# Designing a minibinder for a Nocardia STAS domain protein

The target is a STAS domain-containing protein from Nocardia, possibly one domain of a longer chain. Its binding site combines helices and loops, with exposed hydrophobic side chains among charged ones.

Target sequence: MANQVSPRRPRMSRRLLSHNHPPSNTGVFAHGQLRIRGETPRPGLRLLTVLGELDLATSPLLDRVVRDSERIPAMVVDMSEVAFLGFAGVDVLVRAAERADDGRRRFAVVVSTRPTQRAFELTGAYAWIGCYPRLDMALRAVAE

Starting binder, 63 residues in three helices: SEELKKLLEEAIEEIKESKAKGSDARENLEALYKISQRMKKANKPVSPEQEAIYDYFEKLFKQ

The two are predicted to dock like this:
């Protein structure tokens, strides 16, 4: 069946109107002081590079971007450029790790700065989440 | 112990820093409480120091 879309529909394509387009090789998501760059370096591996501040106001963006990528069987969240990590941000990551375990997906986080290490220490999140001081180590940990 | 005092002081400072960034202290306490409940439900091992942190802040959250 020819899907003849009306060629004169408004130029409101899904791609132009959505910050939550399907996972692709590259995308940038932003809210407030938080930026997230999403990449798929190879099939089956999602890399989320997180920059700026994760607090109560910005953590919902991370939650959304992680959830939108969870059909991919391996994920790394690189926090090496995160300047502030509040407990709401840690809660997002703990919930993501729990869902990954339930779904038998590989999940790792790069934790390399004192603010992110402190937040993980204070919350006890290291018991739940595979954390690595460098991106190359996290990428190896989620590779089969 | 001295380790517990240090951890409690750091957790209090984190809550203060979050408030300076516009986060409500109660929402931070709620986030910590939710994390602690997930750890208990999953039977994750926690040190006595971490358990004391959870207990202290849980009481603050429930006030």
């Amino acid at each position: 069946m020819a899907n003849q879309v009306s060629p004169r529909r408004p130029r409101m394509s899904r791609r132009l109107l959505s910050h939550n387009h399907p996972p692709s090789n590259t995308g940038v998501f932003a809210h407030g002081q938080l930026r997230i760059r999403g990449e798929t370096p190879r099939p089956g591996l999602r890399l989320l590079t997180v920059l700026g501040e994760l607090d109560l106001a910005t953590s919902p963006l991370l939650d959304r971007v992680v959830r939108d990528s969870e059909r991919i069987p391996a994920m790394v969240v690189d926090m090496s450029e995160v300047a502030f990590l509040g407990f709401a941000g840690v809660d997002v990551l703990v919930r993501a790790a729990e869902r990954a375990d339930d779904g038998r997906r590989r999940f790792a986080v790069v934790v390399s700065t004192r603010p992110t290490q402190r937040a993980f220490e204070l919350t006890g999140a290291y018991a739940w989440i595979g954390c690595y001081p460098r991106l190359d180590m996290a990428l190896r940990a989620v590779a089969e | 112990s001295e380790e517990l005092k240090k951890l409690l002081e750091e957790a209090i400072e984190e809550i203060k820093e979050s408030k300076a960034k516009g986060s409500d202290a109660r929402e931070n306490l709620e986030a910590l409480y939710k994390i602690s409940q997930r750890m208990k439900k999953a039977n994750k091992p926690v040190s006595p120091e971490q358990e004391a942190i959870y207990d202290y802040f849980e009481k603050l959250f429930k006030q």

All structures and outcomes here come from computer models, and none has been checked by experiment. Each step swaps binder residues in the best design so far.

## Step 1: Lys44 to Asp, Gln50 to Asn

Loop residue Lys44 rests on target Trp128, while Gln50 in helix 3 touches target Gly124 and hydrogen-bonds to the Leu122 backbone. What happens with a reversed charge and a shorter amide?

Prediction: Binding is greatly reduced, and both swaps are dropped. No reliable complex emerges, perhaps because the shorter side chains cannot reach their partners.

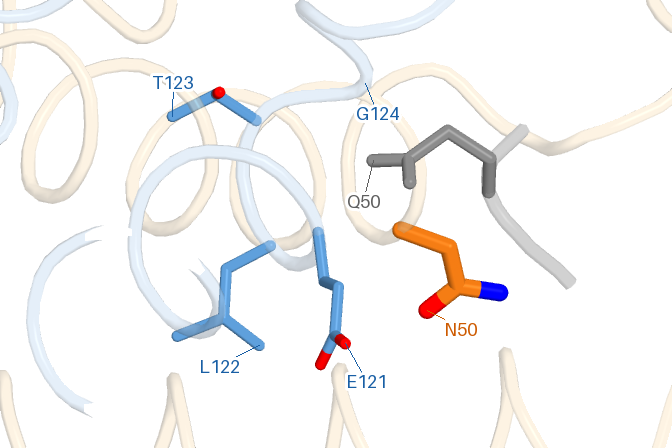
Gln50 to Asn overlaid on the earlier pose, with the old side chain gray, the new one orange, and target Glu121 through Gly124 blue. In every panel, a dashed line is a polar contact in that particular model; the description keeps to bonds found in a majority of the models.

## Step 2: Ala31 to Val, Pro45 to Phe

Ala31 in helix 2 sits against target Phe87, and loop residue Pro45 grazes target Ala127. How do larger hydrophobic groups fare?

Prediction: The pair sharply reduces predicted binding and is discarded. The binder has no dependable placement; valine may crowd the interface, or losing proline may loosen the loop.

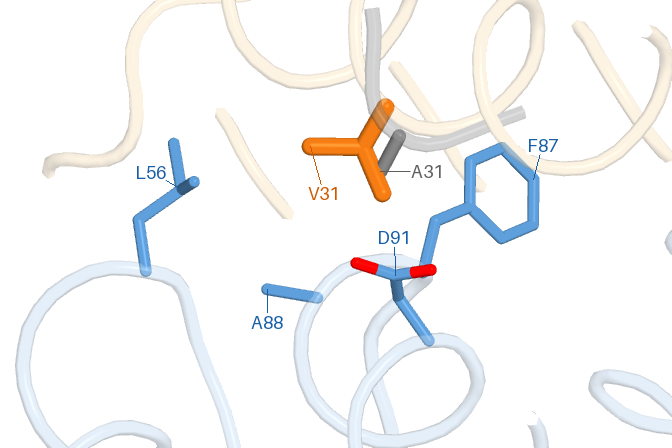
Ala31 to Val near target Phe87 and Ala88.

## Step 3: Leu29 to Ile

Leu29 in helix 2 has no lasting contact with the target. Does moving its branch point matter?

Prediction: Binding is essentially unchanged, so leucine stays. Isoleucine also makes no steady contact, which may explain the tolerance.

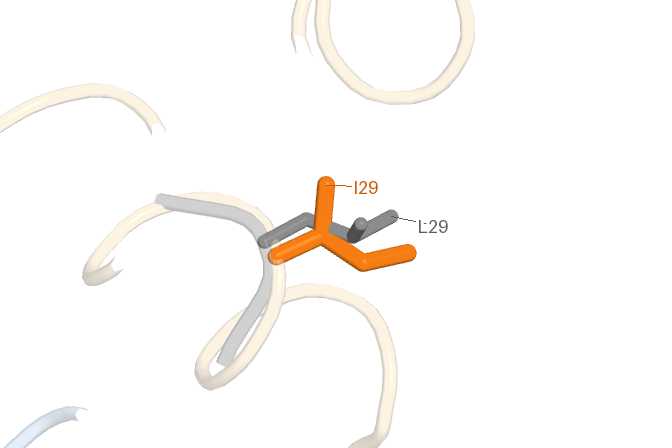
Leu29 to Ile, with no target residue nearby.

## Step 4: Arg38 to Ala, Lys44 to Arg

Arg38 in helix 2 forms a salt bridge with target Glu98 and lies against target Arg95 and Trp128. Binder Lys44 also touches that tryptophan. What follows from removing one arginine and adding another?

Prediction: Binding is reduced, and neither swap is kept. Arg44 retains the tryptophan contact, but Ala38 hardly reaches the target. The lost bridge and packing probably outweigh any relief from repulsion by target Arg95.

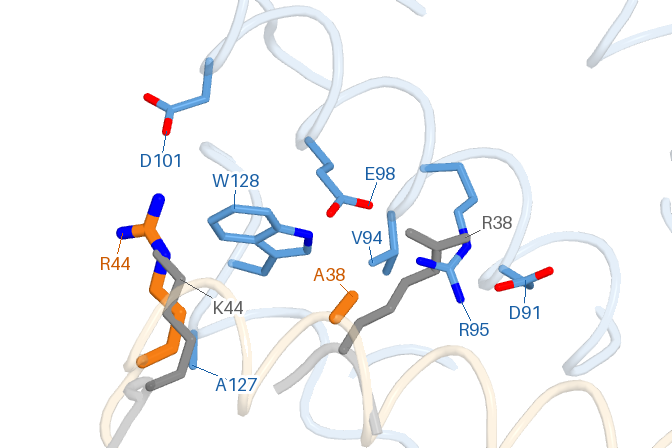
Arg38 to Ala and Lys44 to Arg near target Arg95, Glu98 and Trp128.

## Step 5: Lys21 to Met, Lys34 to Tyr

Lys21 in helix 1 pairs with target Glu53 and touches target Phe84; Lys34 in helix 2 brushes target Asp91. What do uncharged replacements do?

Prediction: Binding is strongly reduced, so both lysines remain. No convincing complex forms, plausibly because two positive charges facing acidic groups are gone.

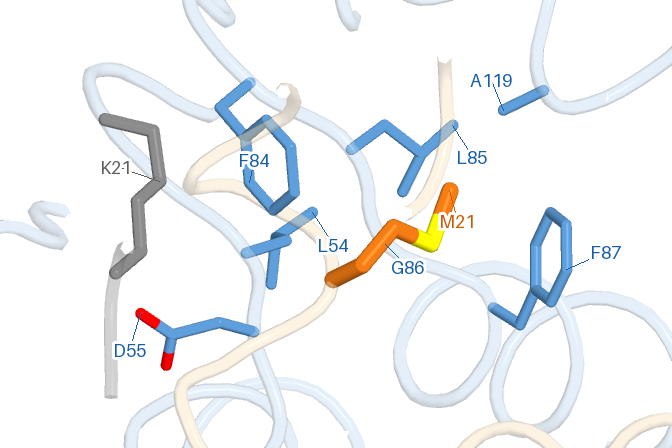
Lys21 to Met overlaid on the earlier pose, near target Asp55 and Phe84.

## Step 6: Glu14 to His, Ser36 to Gly

Glu14 in helix 1 lies against target Phe84 and Phe87 and forms a salt bridge with target Arg118. Ser36 in helix 2 has no steady target contact. How does the interface respond?

Prediction: Binding is improved, and both swaps carry forward. His14 gives up the bridge but keeps both phenylalanines, reaches target Leu122 and hydrogen-bonds to the target's Leu85 backbone. A ring with polar nitrogens probably suits this hydrophobic patch better than a carboxylate, although Gly36 may contribute.

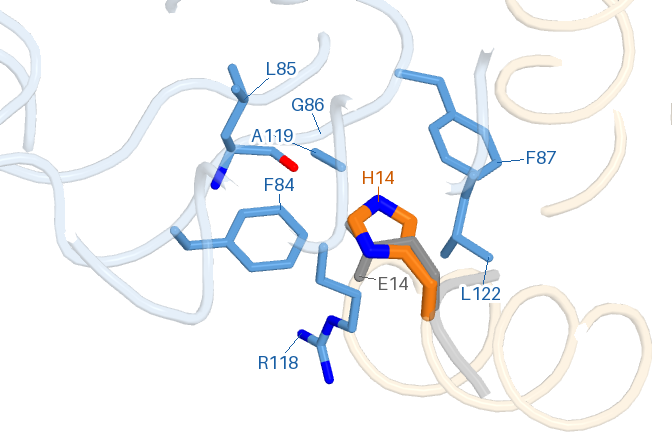
Glu14 to His among target Phe84, Leu85, Phe87 and Leu122.

## Step 7: Glu17 to Trp

Glu17 in helix 1 leans on target Phe84. What difference does a large aromatic ring make?

Prediction: Binding is about the same, and glutamate stays. Trp17 touches the same phenylalanine and finds no new partner, suggesting that its extra surface goes unused.

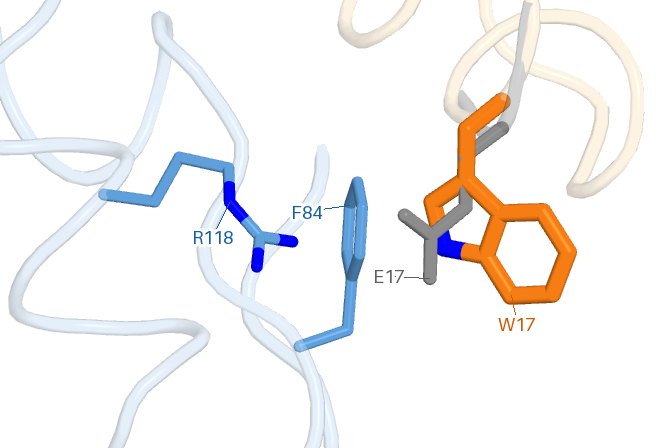
Glu17 to Trp beside target Phe84 and Arg118.

## Step 8: Leu7 to Ser, Met39 to Leu, Val46 to Leu

Leu7 in helix 1 now only grazes target Leu122. Met39 in helix 2 meets target Ala125 and Trp128, while loop residue Val46 has no steady partner. What comes of changing all three?

Prediction: Together they improve predicted binding and join the best design so far. Leu39 fits against target Gly124 and Trp128, Leu46 brushes target Thr123 and Gly124, and Ser7 remains marginal. Binder Arg38 gains target Val94, and binder Pro45 settles on target Ala127, suggesting a snugger fit at this end.

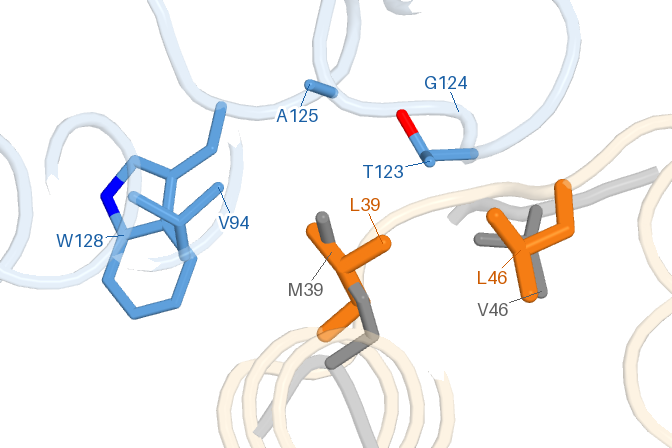
Met39 to Leu and Val46 to Leu near target Thr123, Gly124 and Trp128.

## Step 9: Ser7 to Tyr, Arg38 to Ile

Ser7 skims target Leu122, and Arg38 contacts target Val94, Arg95 and Glu98. How do more hydrophobic residues compare?

Prediction: Binding is greatly reduced, and the pair is rejected. Tyr7 gains packing and a backbone hydrogen bond with target Leu122. Ile38 preserves packing but loses the salt bridge, a likely cost shared with step 4.

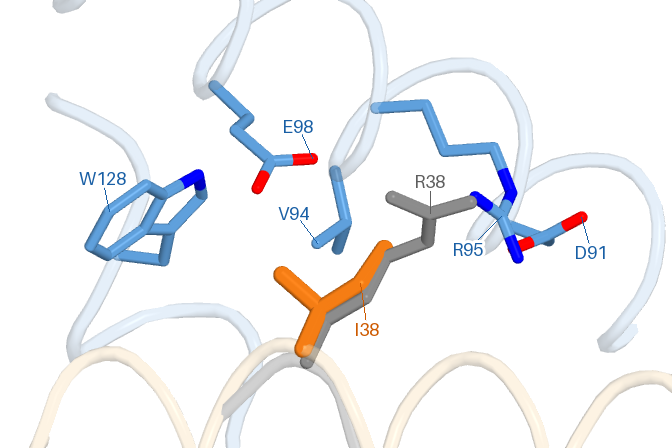
Arg38 to Ile near target Val94, Arg95 and Glu98.

## Step 10: Ala31 to Tyr, Arg38 to Gln

Ala31 faces target Phe87, and Arg38 pairs with target Glu98. What do a ring and a neutral amide bring?

Prediction: They severely reduce predicted binding and are dropped. With no trustworthy pose to inspect, crowding at position 31 and loss of the salt bridge are both possible causes.

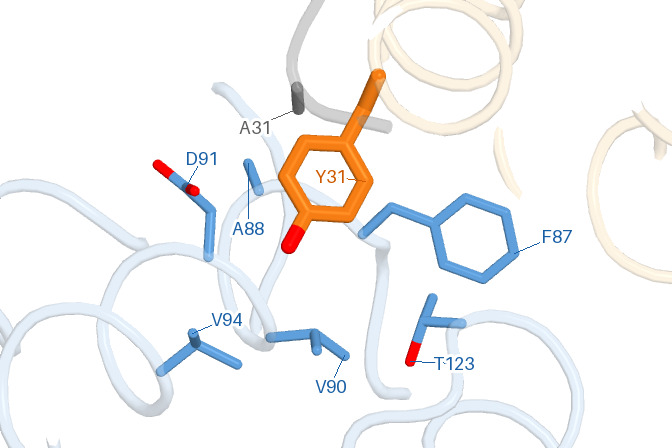
Ala31 to Tyr near target Phe87, Ala88 and Asp91.

## Step 11: Ser7 to Glu, Ala11 to Lys, Tyr54 to Pro

Ser7 and Ala11 in helix 1 lightly touch target Leu122. Tyr54 in helix 3 rests on target Thr123 and hydrogen-bonds to its backbone. What is the combined effect?

Prediction: Binding is much reduced, and none is retained. The complex is uncertain. Proline cannot make tyrosine's hydrogen bond and may distort the helix, though the new charges could also hurt.

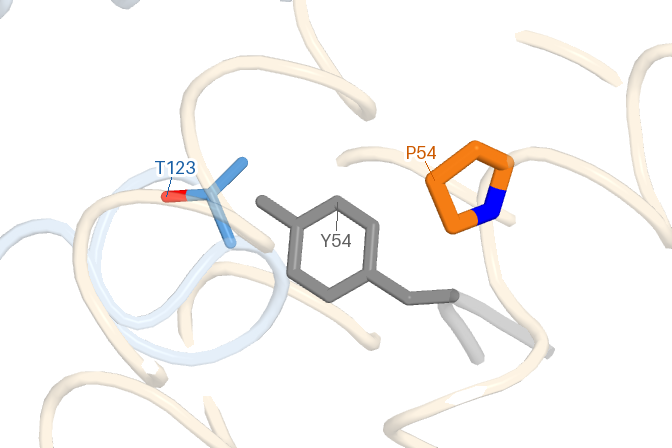
Tyr54 to Pro overlaid on the earlier pose, beside target Thr123.

## Step 12: Glu27 to Ala, Ile35 to Leu, Pro45 to Met

In helix 2, Glu27 touches target Leu56, and Ile35 nestles among target Phe87, Val90, Asp91 and Thr123. Binder Pro45 meets target Ala127. How does this reshaping turn out?

Prediction: A large reduction in predicted binding rules out the set. Ala27 keeps its contact, Leu35 trades target Phe87 and Asp91 for Val94, and Met45 disengages. Altered packing in the centre and loop may be responsible.

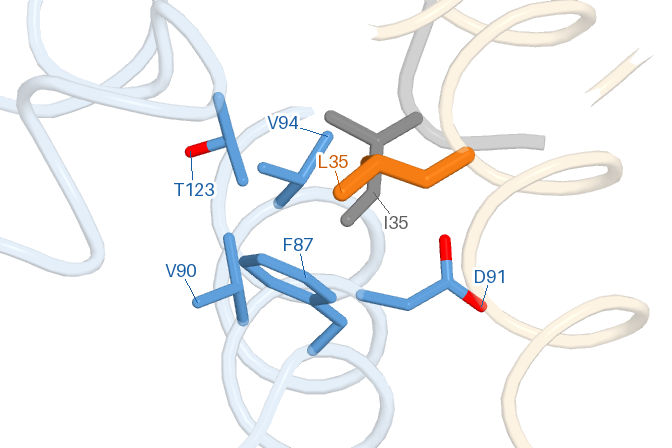
Ile35 to Leu among target Phe87, Val90, Val94 and Thr123.

## Step 13: Leu39 to Met

Leu39 lies against target Gly124 and Trp128. What if methionine returns on its own?

Prediction: Binding is sharply reduced, so leucine stays. Met39 touches target Ala125 and Trp128, and binder Arg38 loses target Val94. This isolates a benefit of Leu39 in the current design, probably from its compact, branched shape.

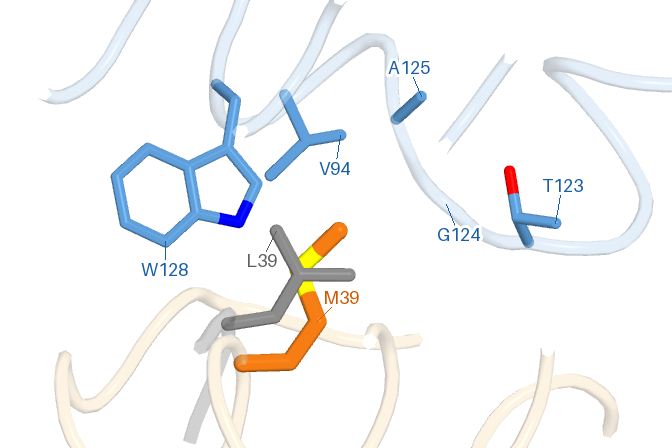
Leu39 to Met near target Gly124, Ala125 and Trp128.

## Step 14: His14 to Glu, Gln50 to Val, Glu51 to Gln

His14 sits in the target's phenylalanine patch, bonded to its Leu85 backbone. Gln50 touches target Gly124 and now bonds to the target's Glu121 backbone; its helix 3 neighbour Glu51 has no steady contact. Where do these swaps lead?

Prediction: Binding is heavily reduced, and all three are discarded. No reliable arrangement appears. Losing both hydrogen bonds to the target backbone is a plausible cause.

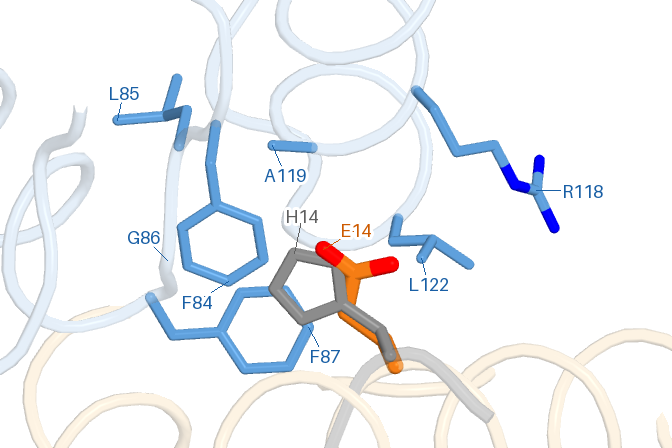
His14 to Glu near target Phe84, Leu85 and Phe87.

## Step 15: Glu27 to Arg, Lys34 to Val

Glu27 contacts target Leu56, while Lys34 just reaches target Asp91. Does redistributing charge along helix 2 matter?

Prediction: The swaps greatly reduce predicted binding and are set aside. Arg27 still meets target Leu56, Val34 grazes target Asp91 and Arg95, and binder Arg38 loses target Val94. These modest shifts do not readily explain the drop.

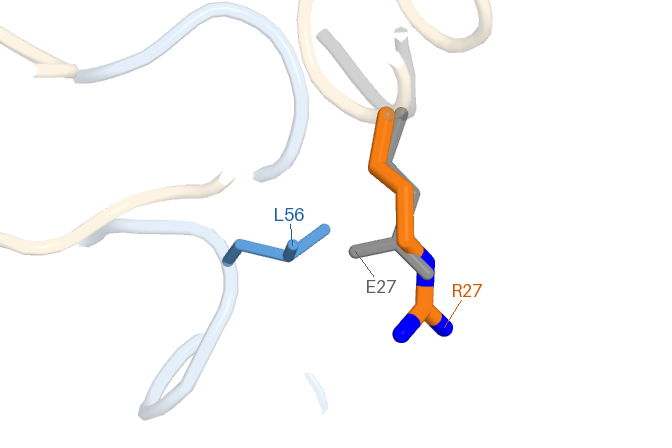
Glu27 to Arg beside target Leu56.

## Step 16: Leu29 to Ile

Leu29 still lacks a steady target contact, but the binder has changed since step 3. What does the same swap do now?

Prediction: Binding is improved, and Ile29 carries forward. No new contact explains this. Since the swap was neutral earlier, it may depend on internal packing altered by the intervening swaps.

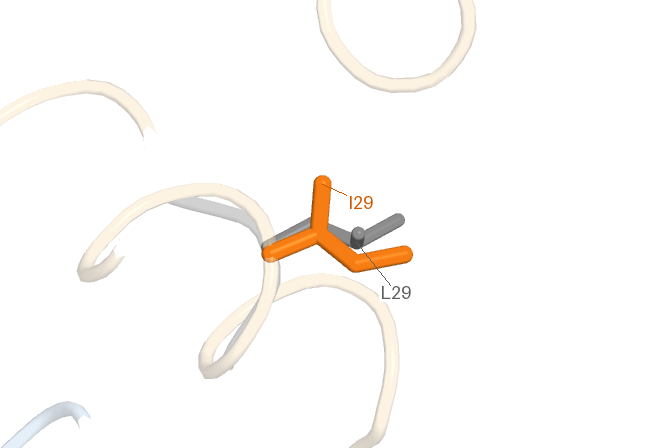
Leu29 to Ile, with the old binder overlaid on the new pose and no target residue nearby.

## Step 17: Lys44 to Gln

Lys44 lies along target Ala127 and Trp128. How does a neutral amide compare?

Prediction: Binding is strongly reduced, so lysine remains. Gln44 touches the same residues, leaving the cause unclear. A positive charge may be favorable beside the tryptophan ring, although the aspartate and arginine variants, each paired with another swap, cannot confirm this.

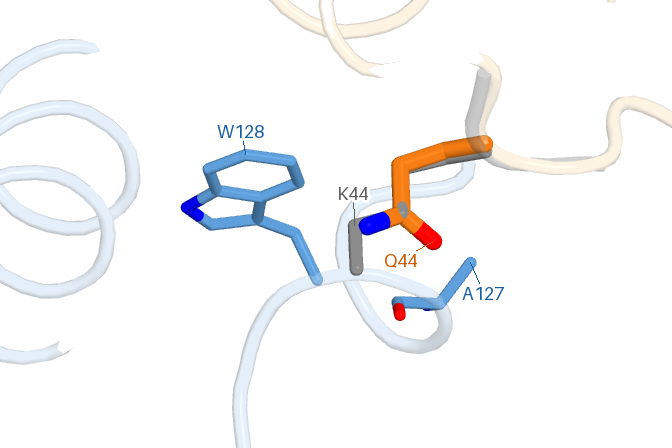
Lys44 to Gln beside target Ala127 and Trp128.

## Step 18: Ala11 to Phe, Glu17 to Tyr, Ala31 to Asn

Ala11 skims target Phe87 and Leu122, Glu17 touches target Phe84, and Ala31 meets target Phe87 and Ala88. What does enlarging all three do?

Prediction: Binding is greatly reduced, and the set is dropped. Phe11 packs more fully and the other two keep their partners, but binder Ile15 loses target Phe87, and binder Lys21 loses packing against target Glu53 and Phe84. The added bulk may displace helix 1.

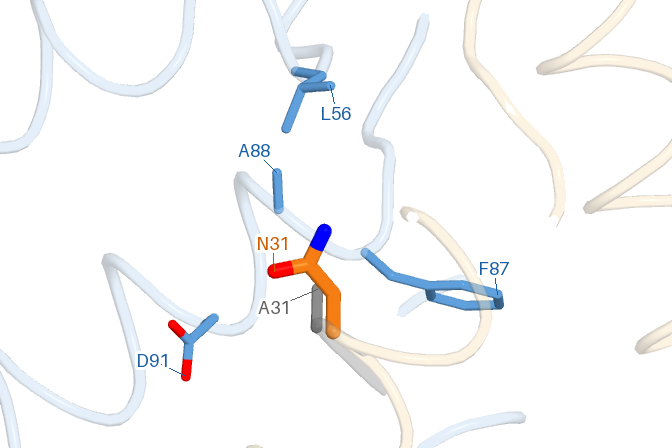
Ala31 to Asn near target Phe87 and Ala88.

## The final design

The overall best comes from step 16, with predicted binding greatly improved over the start. It carries Leu7 to Ser, Glu14 to His, Leu29 to Ile, Ser36 to Gly, Met39 to Leu and Val46 to Leu.

Final sequence: SEELKKSLEEAIEHIKESKAKGSDARENIEALYKIGQRLKKANKPLSPEQEAIYDYFEKLFKQ

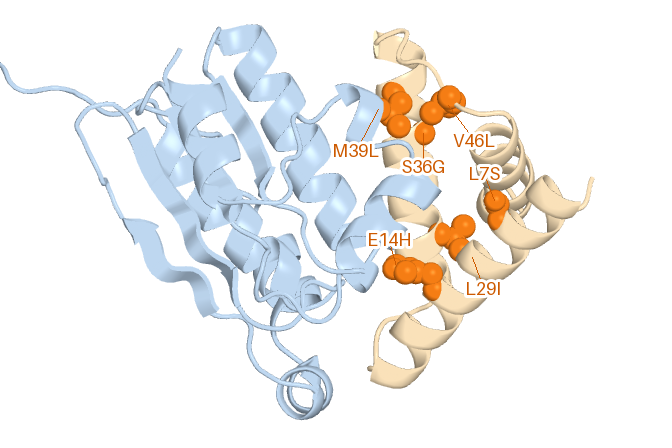
The final complex, with the target pale blue, the binder pale orange and side chains that differ from the start as orange spheres.

## What this target wants

At target Phe84 and Phe87, the predictions favor a hydrogen-bonding ring like binder His14, alongside small Ala31 and branched Ile35. Near target Trp128, they favor binder Leu39 over methionine and Lys44 over glutamine, both supported by single swaps. Away from the interface, binder Ile29 helps only in the later design.

The favored designs also keep their polar anchors: binder Lys21 and Arg38 form salt bridges with target Glu53 and Glu98, while binder Gln50 and Tyr54 hydrogen-bond to the target backbone. The predictions argue against removing these anchors, enlarging binder Ala31 or replacing binder Pro45, though those warnings rest on combined swaps.